# Fitting a minibinder to an ACB domain

How does a small protein cover an oily surface without stranding the polar groups scattered through it? That is the problem posed by this site on an ACB domain-containing protein from Flavobacteriaceae, where aromatic and aliphatic side chains sit among amides and charges.

The target sequence: MTDLDKRFNKAFEIASAMTDVLPPDIMLRFYAFYTIGKSETNIHIPSGESPVRNGFKLNALFQYNHLSTDEAKEKYIEIVEKYTNQKID

The starting binder, 84 residues long: QEFNLSEKEYEELVEEMKKLVREMLKLAKKMQKKEKKGEDTREIEKKLHKISKKMKKFQEILSKNPGDWSELGLSMTYPALFFN

The predicted pose of the binder on its target:
């Protein structure tokens, strides 16, 4: 497990425990960076309970589909650090 | 400074975005089927690109007008709750 992977996993733990209420556009970035960073390749069609939200999630994945997995992990760490005022590692 | 939409503007934007989202999901499912068959997806990709540009403009409006977007399934929330 790389140092990047450890920081990414830590960022997810931090984000999962957040009690800050954030705007939808920020939440879509949290979603996209995590989903791409977790995945090796393909765009997933979201299957949550809200069809409209699933469409916005899918669009966020399209917006960032140029990112490599490692780039998405880095951006996820950065956005978690920004919105929690923490440094990871 | 915060920017607020009129009630009429809000209702019109919400309905427009719902239509775009439904079309995007429909096209994405069609693209997925074509990819499994090895068929050409370029035409669907062009349509998805146009929809995505419109949705990006809407996301910019969300940034400038933080408020109740719950009719779109989008609201201020904790990160953990948004993934469902």

Every structure and outcome here is computed, so the verdicts reflect predictions and not measured affinities. Each trial is made from the best design so far and compared with it.

## The paired helices and the loop beyond

What does M24F do in the binder's first helix? The modelled interface improves, and the mutation is kept. Phenylalanine lies against the target's L58, N59 and F62, as methionine did, and its flat, rigid ring may cover that patch more snugly. The gain comes despite a lost hydrogen bond between binder Q59 and target N59.

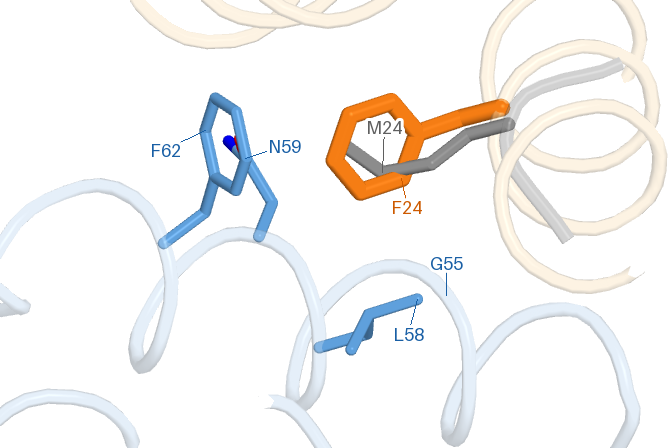
M24F beside target L58, N59 and F62, with the old side chain gray, the new one orange and target residues blue. Here and below, any dashes link polar atoms that lie close in one sampled model; the discussion ignores those that don't recur across predictions.

How does Q59Y fare in the second helix? It makes little computed difference and is set aside. Glutamine rested on target F56. Tyrosine keeps that contact, reaches L28 and Q63, and hydrogen-bonds to N59, so more contacts need not mean a better design.

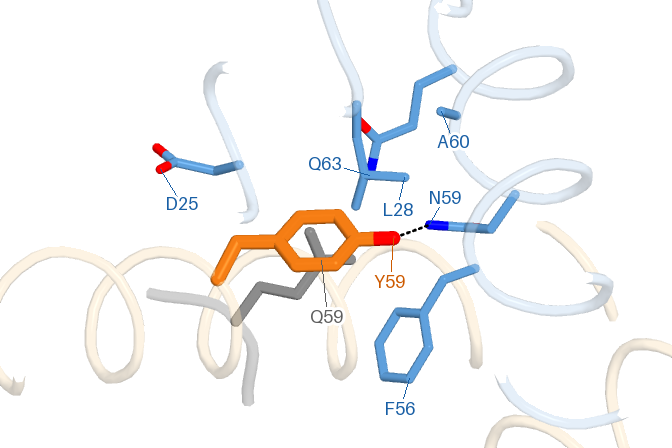
Q59Y among target L28, F56, N59 and Q63.

And S52K, on the same helix? This mutation is expected to hurt, so serine stays. Its short side chain hydrogen-bonds to target N59, whereas lysine only grazes N59 and F62. A long, flexible cation is probably a poor substitute for a well-placed hydroxyl.

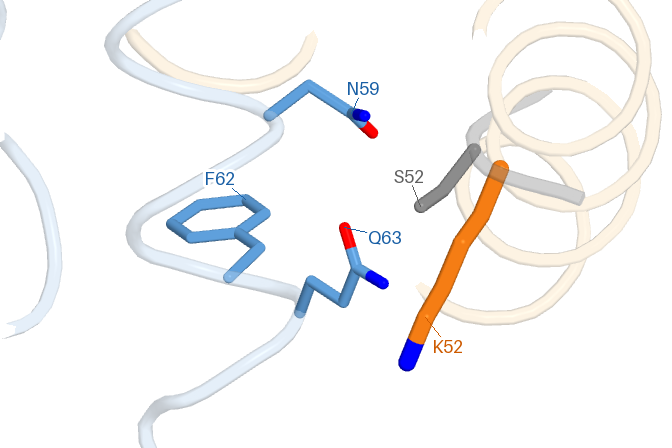
S52K near target N59, F62 and Q63.

What follows from M76S, in the loop after the second helix? The prediction hardly moves, and methionine remains. Serine gives up its packing on target V21 and L22 and merely brushes that stretch. Binder S63 and T77 gain hydrogen bonds to the backbone of target D25 and L22, respectively, which may offset the loss.

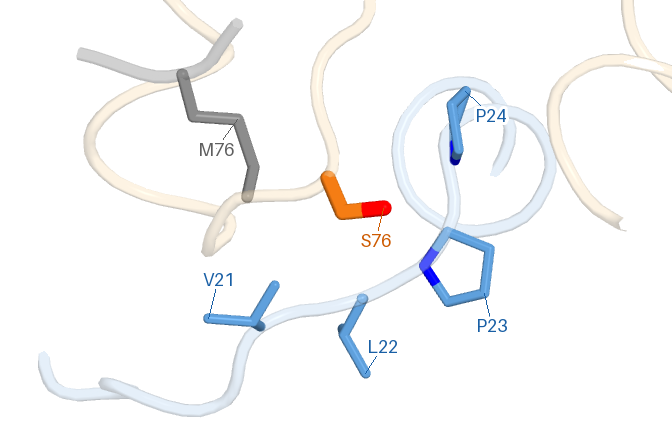
M76S by target V21, L22, P23 and P24, with the old binder overlaid on the new pose.

What happens with F24R, back in the first helix? The modelled interface deteriorates sharply, and the mutation is dropped. Phenylalanine covered target L58, N59 and F62, but with arginine the binder cannot be placed reliably at all. The likely cause is a charge pushed into a largely oily patch that accepts both methionine and phenylalanine.

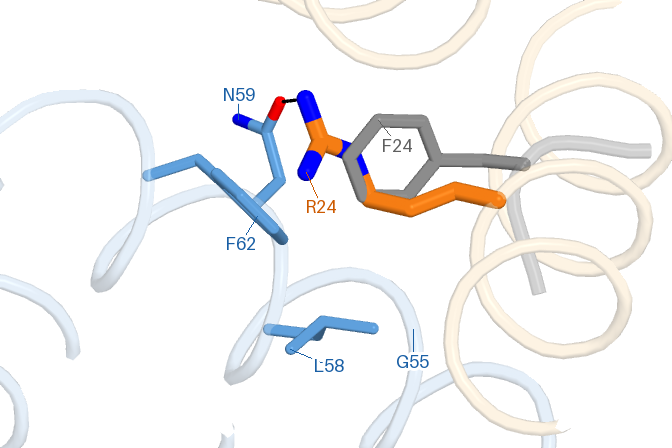
F24R with target G55, L58, N59 and F62.

How does the second helix respond to L48M? The change is computed to be favorable and is carried forward. Both side chains lean on target F62, and elsewhere binder L25 loses touch with P51. These contacts do not explain the gain, though unbranched methionine may settle against the ring more easily.

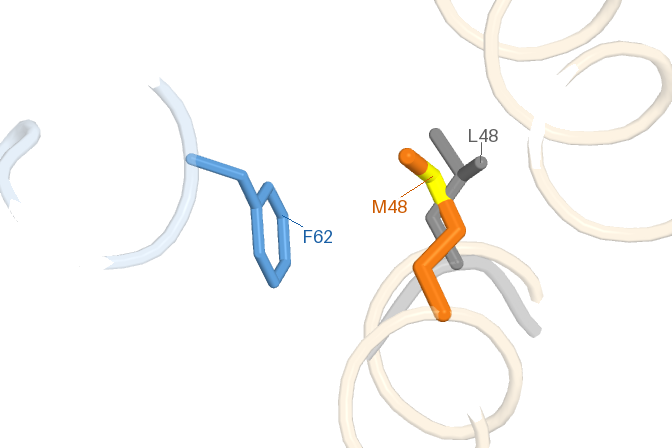
L48M next to target F62.

What about Q59W? It is expected to hurt, so glutamine stays. In this design glutamine touches target D25, L28 and F56, while tryptophan keeps D25 and L28 but trades F56 for Q63. Tyrosine held on to F56 at no cost, which suggests that the larger indole cannot sit the same way.

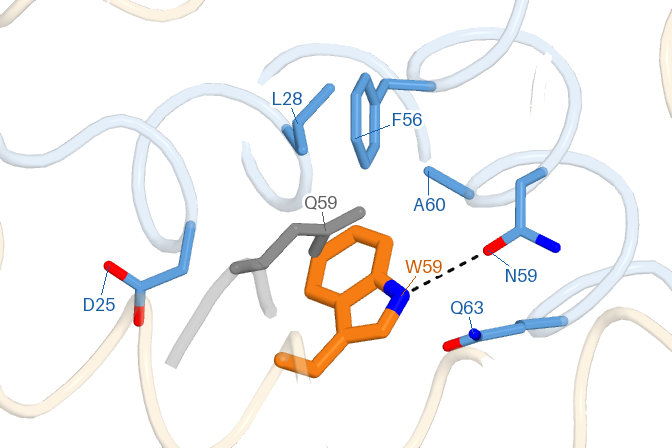
Q59W among target D25, L28, F56 and Q63.

## The short third helix and its approaches

What do M55L in the second helix and L81F in the third do together? The modelled interface improves, and both are kept. Leucine at 55 retains methionine's contact with target N59 but leaves F56, as does binder F58. At 81, leucine only skimmed target R53. Phenylalanine nestles among M27, L28, Y31, R53 and K57, with a backbone hydrogen bond to K57, taking the place that F82 held in the starting design.

A ring suits this pocket of nonpolar groups and long side-chain stems. However, binder K18, L25 and L72 also gain contacts, with target V52, P51 and F56 respectively, and neither mutation is tested alone, so neither can take the credit.

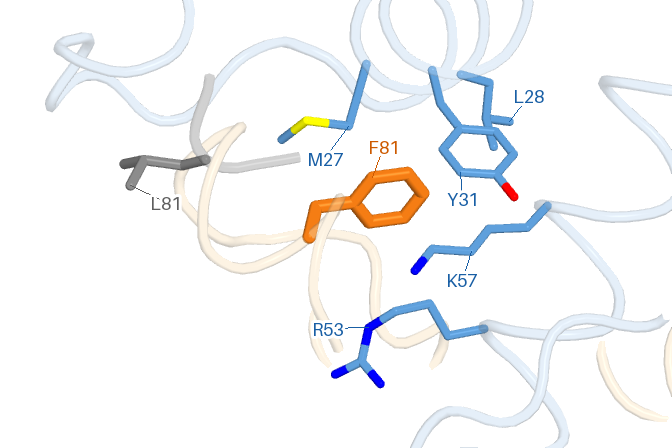
L81F among target M27, L28, Y31, R53 and K57, with the old binder overlaid on the new pose.

What comes of F83K, near the binder's C terminus? The computed result is about level, and phenylalanine is retained. By now it only brushes target F12, and lysine makes equally faint contact with K57. Binder Y78 loses its contact with target M27. Position 83 seems peripheral enough here to tolerate a charge.

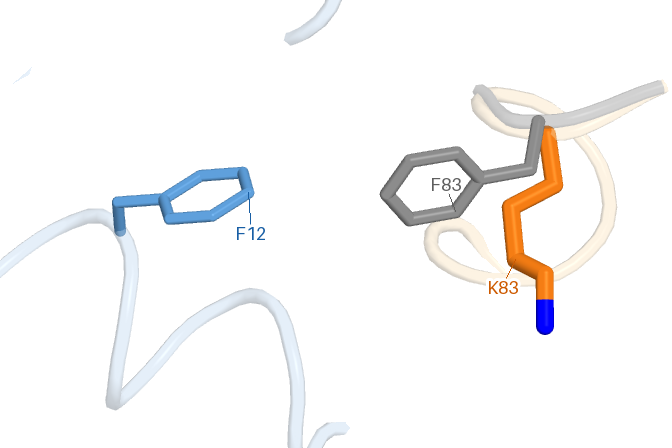
F83K near target F12.

And L74Y, in the connecting loop? This is computed to be unfavorable and is discarded. Leucine bridges target P24 and F56, whereas tyrosine keeps P24 but moves from F56 to L28. As with tryptophan at 59, the bigger side chain lets go of F56, a plausible reason for the setback.

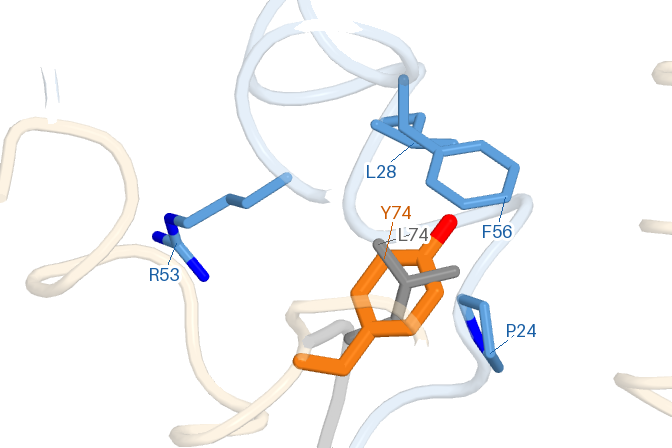
L74Y among target P24, L28, R53 and F56.

## Around target F62 and F56

How do H49V in the second helix and S75L in the loop fare as a pair? The prediction is essentially unchanged, and neither is adopted. Valine meets target F62 as histidine did, and leucine packs against V21, which serine scarcely reached. Gains elsewhere, including a backbone hydrogen bond from binder N84 to target R53, may be cancelled as binder L62 and T77 part from P24 and T19.

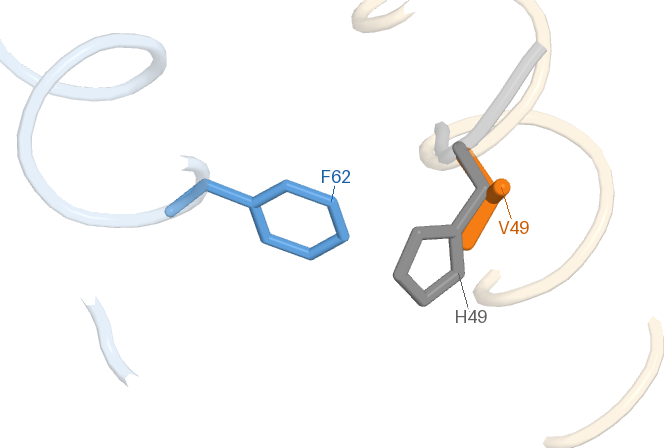
H49V beside target F62.

What does M17I do to the first helix? It has no clear computed effect, so methionine stays. Both residues rest on target F56, though the binder shifts its pose. Binder S52 gains hydrogen bonds to N59 and Q63, and L55 reaches F56, while contacts with target V52, P51 and P24 are lost. The new arrangement looks like an even trade.

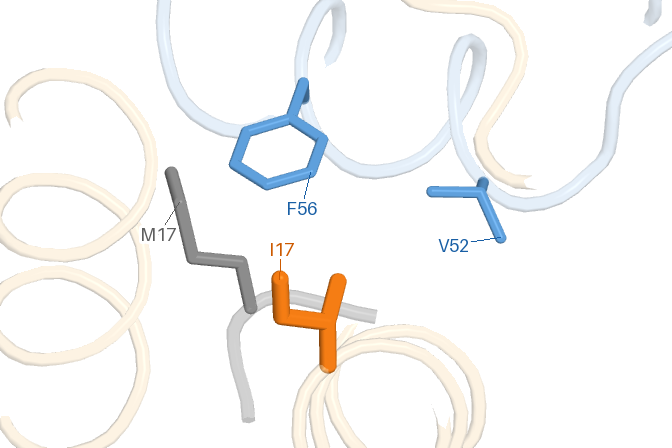
M17I near target V52 and F56.

What about H49F on its own? The modelled interface holds steady, and histidine remains. Phenylalanine takes over the contact with target F62, and binder N84 again gains a backbone hydrogen bond to R53. With histidine, valine and phenylalanine all reaching F62, this position appears undemanding.

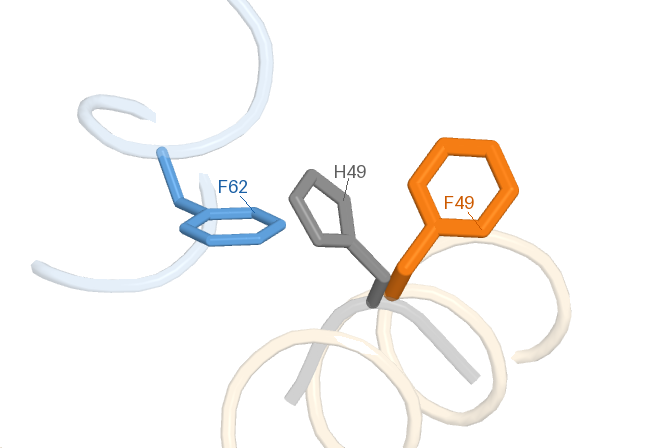
H49F beside target F62.

## Across the site and out to its margins

What happens when Q59L in the second helix joins F82M in the third? The pair is expected to help and becomes part of the best design so far. Glutamine at 59 touched target L28 and hydrogen-bonded to N59. Leucine gives up that bond and packs on both L28 and F56, a natural match for a compact hydrocarbon. Methionine at 82 keeps phenylalanine's contacts with target Y31 and Y34 but loses the backbone hydrogen bond to K57.

Binder S52 also gains a hydrogen bond to target Q63, while S63 and W69 pick up D25 and V21. The benefit cannot be assigned to either mutation alone.

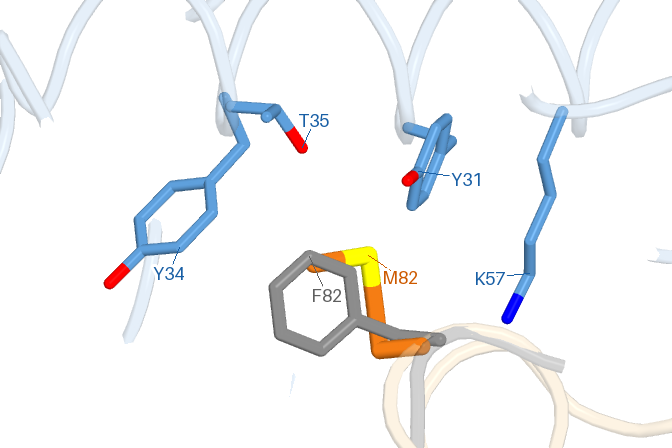
F82M among target Y31, Y34, T35 and K57.

How does H49F fare alongside the loop mutation T77K? Together they are computed to be neutral and are left behind. Position 49 still meets target F62, and lysine lies on T19 as threonine did. Binder Y78 exchanges target Y76 for M18, and M82 adds F30, to no net advantage.

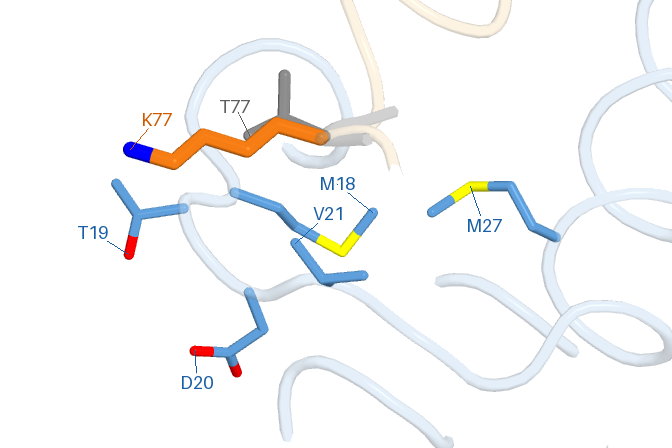
T77K near target M18, T19, D20 and V21.

What does E2N do at the binder's N terminus? The prediction stays much the same, and glutamate is retained. Neither side chain makes lasting contact with the target, so removing this charge probably matters little. Binder L25 loses its contact with target G55, without an evident cost.

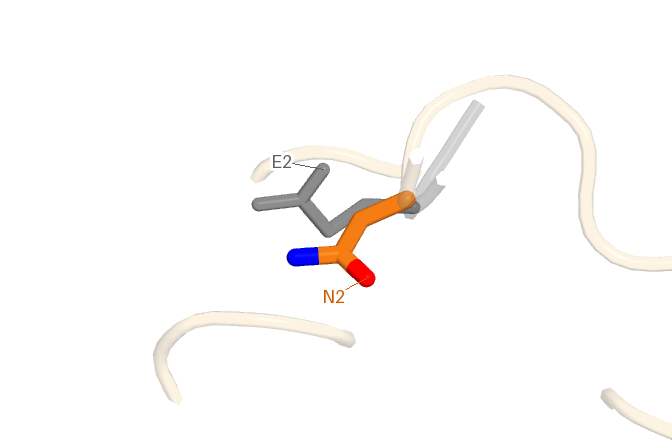
E2N, with no target residue close enough to draw.

## What this target wants

The best design overall carries M24F, L48M, M55L, Q59L, L81F and F82M. Its modelled interface is confidently placed and greatly improved over the start.

Its sequence: QEFNLSEKEYEELVEEMKKLVREFLKLAKKMQKKEKKGEDTREIEKKMHKISKKLKKFLEILSKNPGDWSELGLSMTYPAFMFN

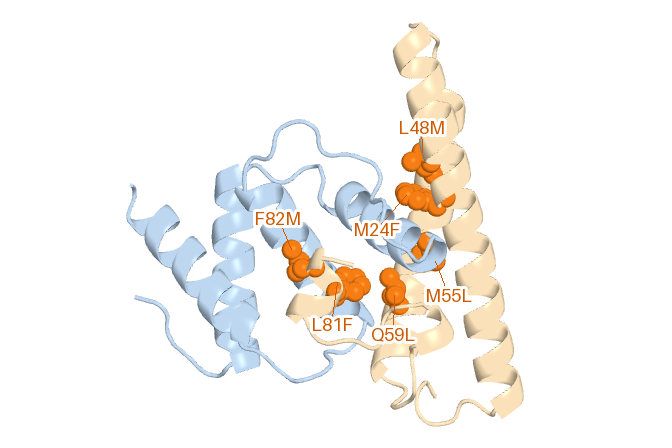
The whole final complex, with the target pale blue, the binder pale orange and side chains that differ from the start as orange spheres.

The predictions favor nonpolar cover for target L58 and F62, with phenylalanine at binder position 24 and methionine at 48. Around target F56, they favor medium-sized nonpolar side chains: methionine or isoleucine at 17, and leucine at 59 and 74. Binder F81 fills the pocket by target M27, L28 and Y31, and M82 covers Y31 and Y34, although these, like L55 and L59, were introduced only in pairs. Position 52 is best left as a small hydrogen-bonding residue facing target N59 and Q63.

The changes to avoid, by these predictions, are arginine at 24, lysine at 52, and bulky rings that lose contact with F56, namely tryptophan at 59 and tyrosine at 74. Binder positions 2, 49, 75, 76, 77 and 83 tolerate the substitutions tried but show no computed gain.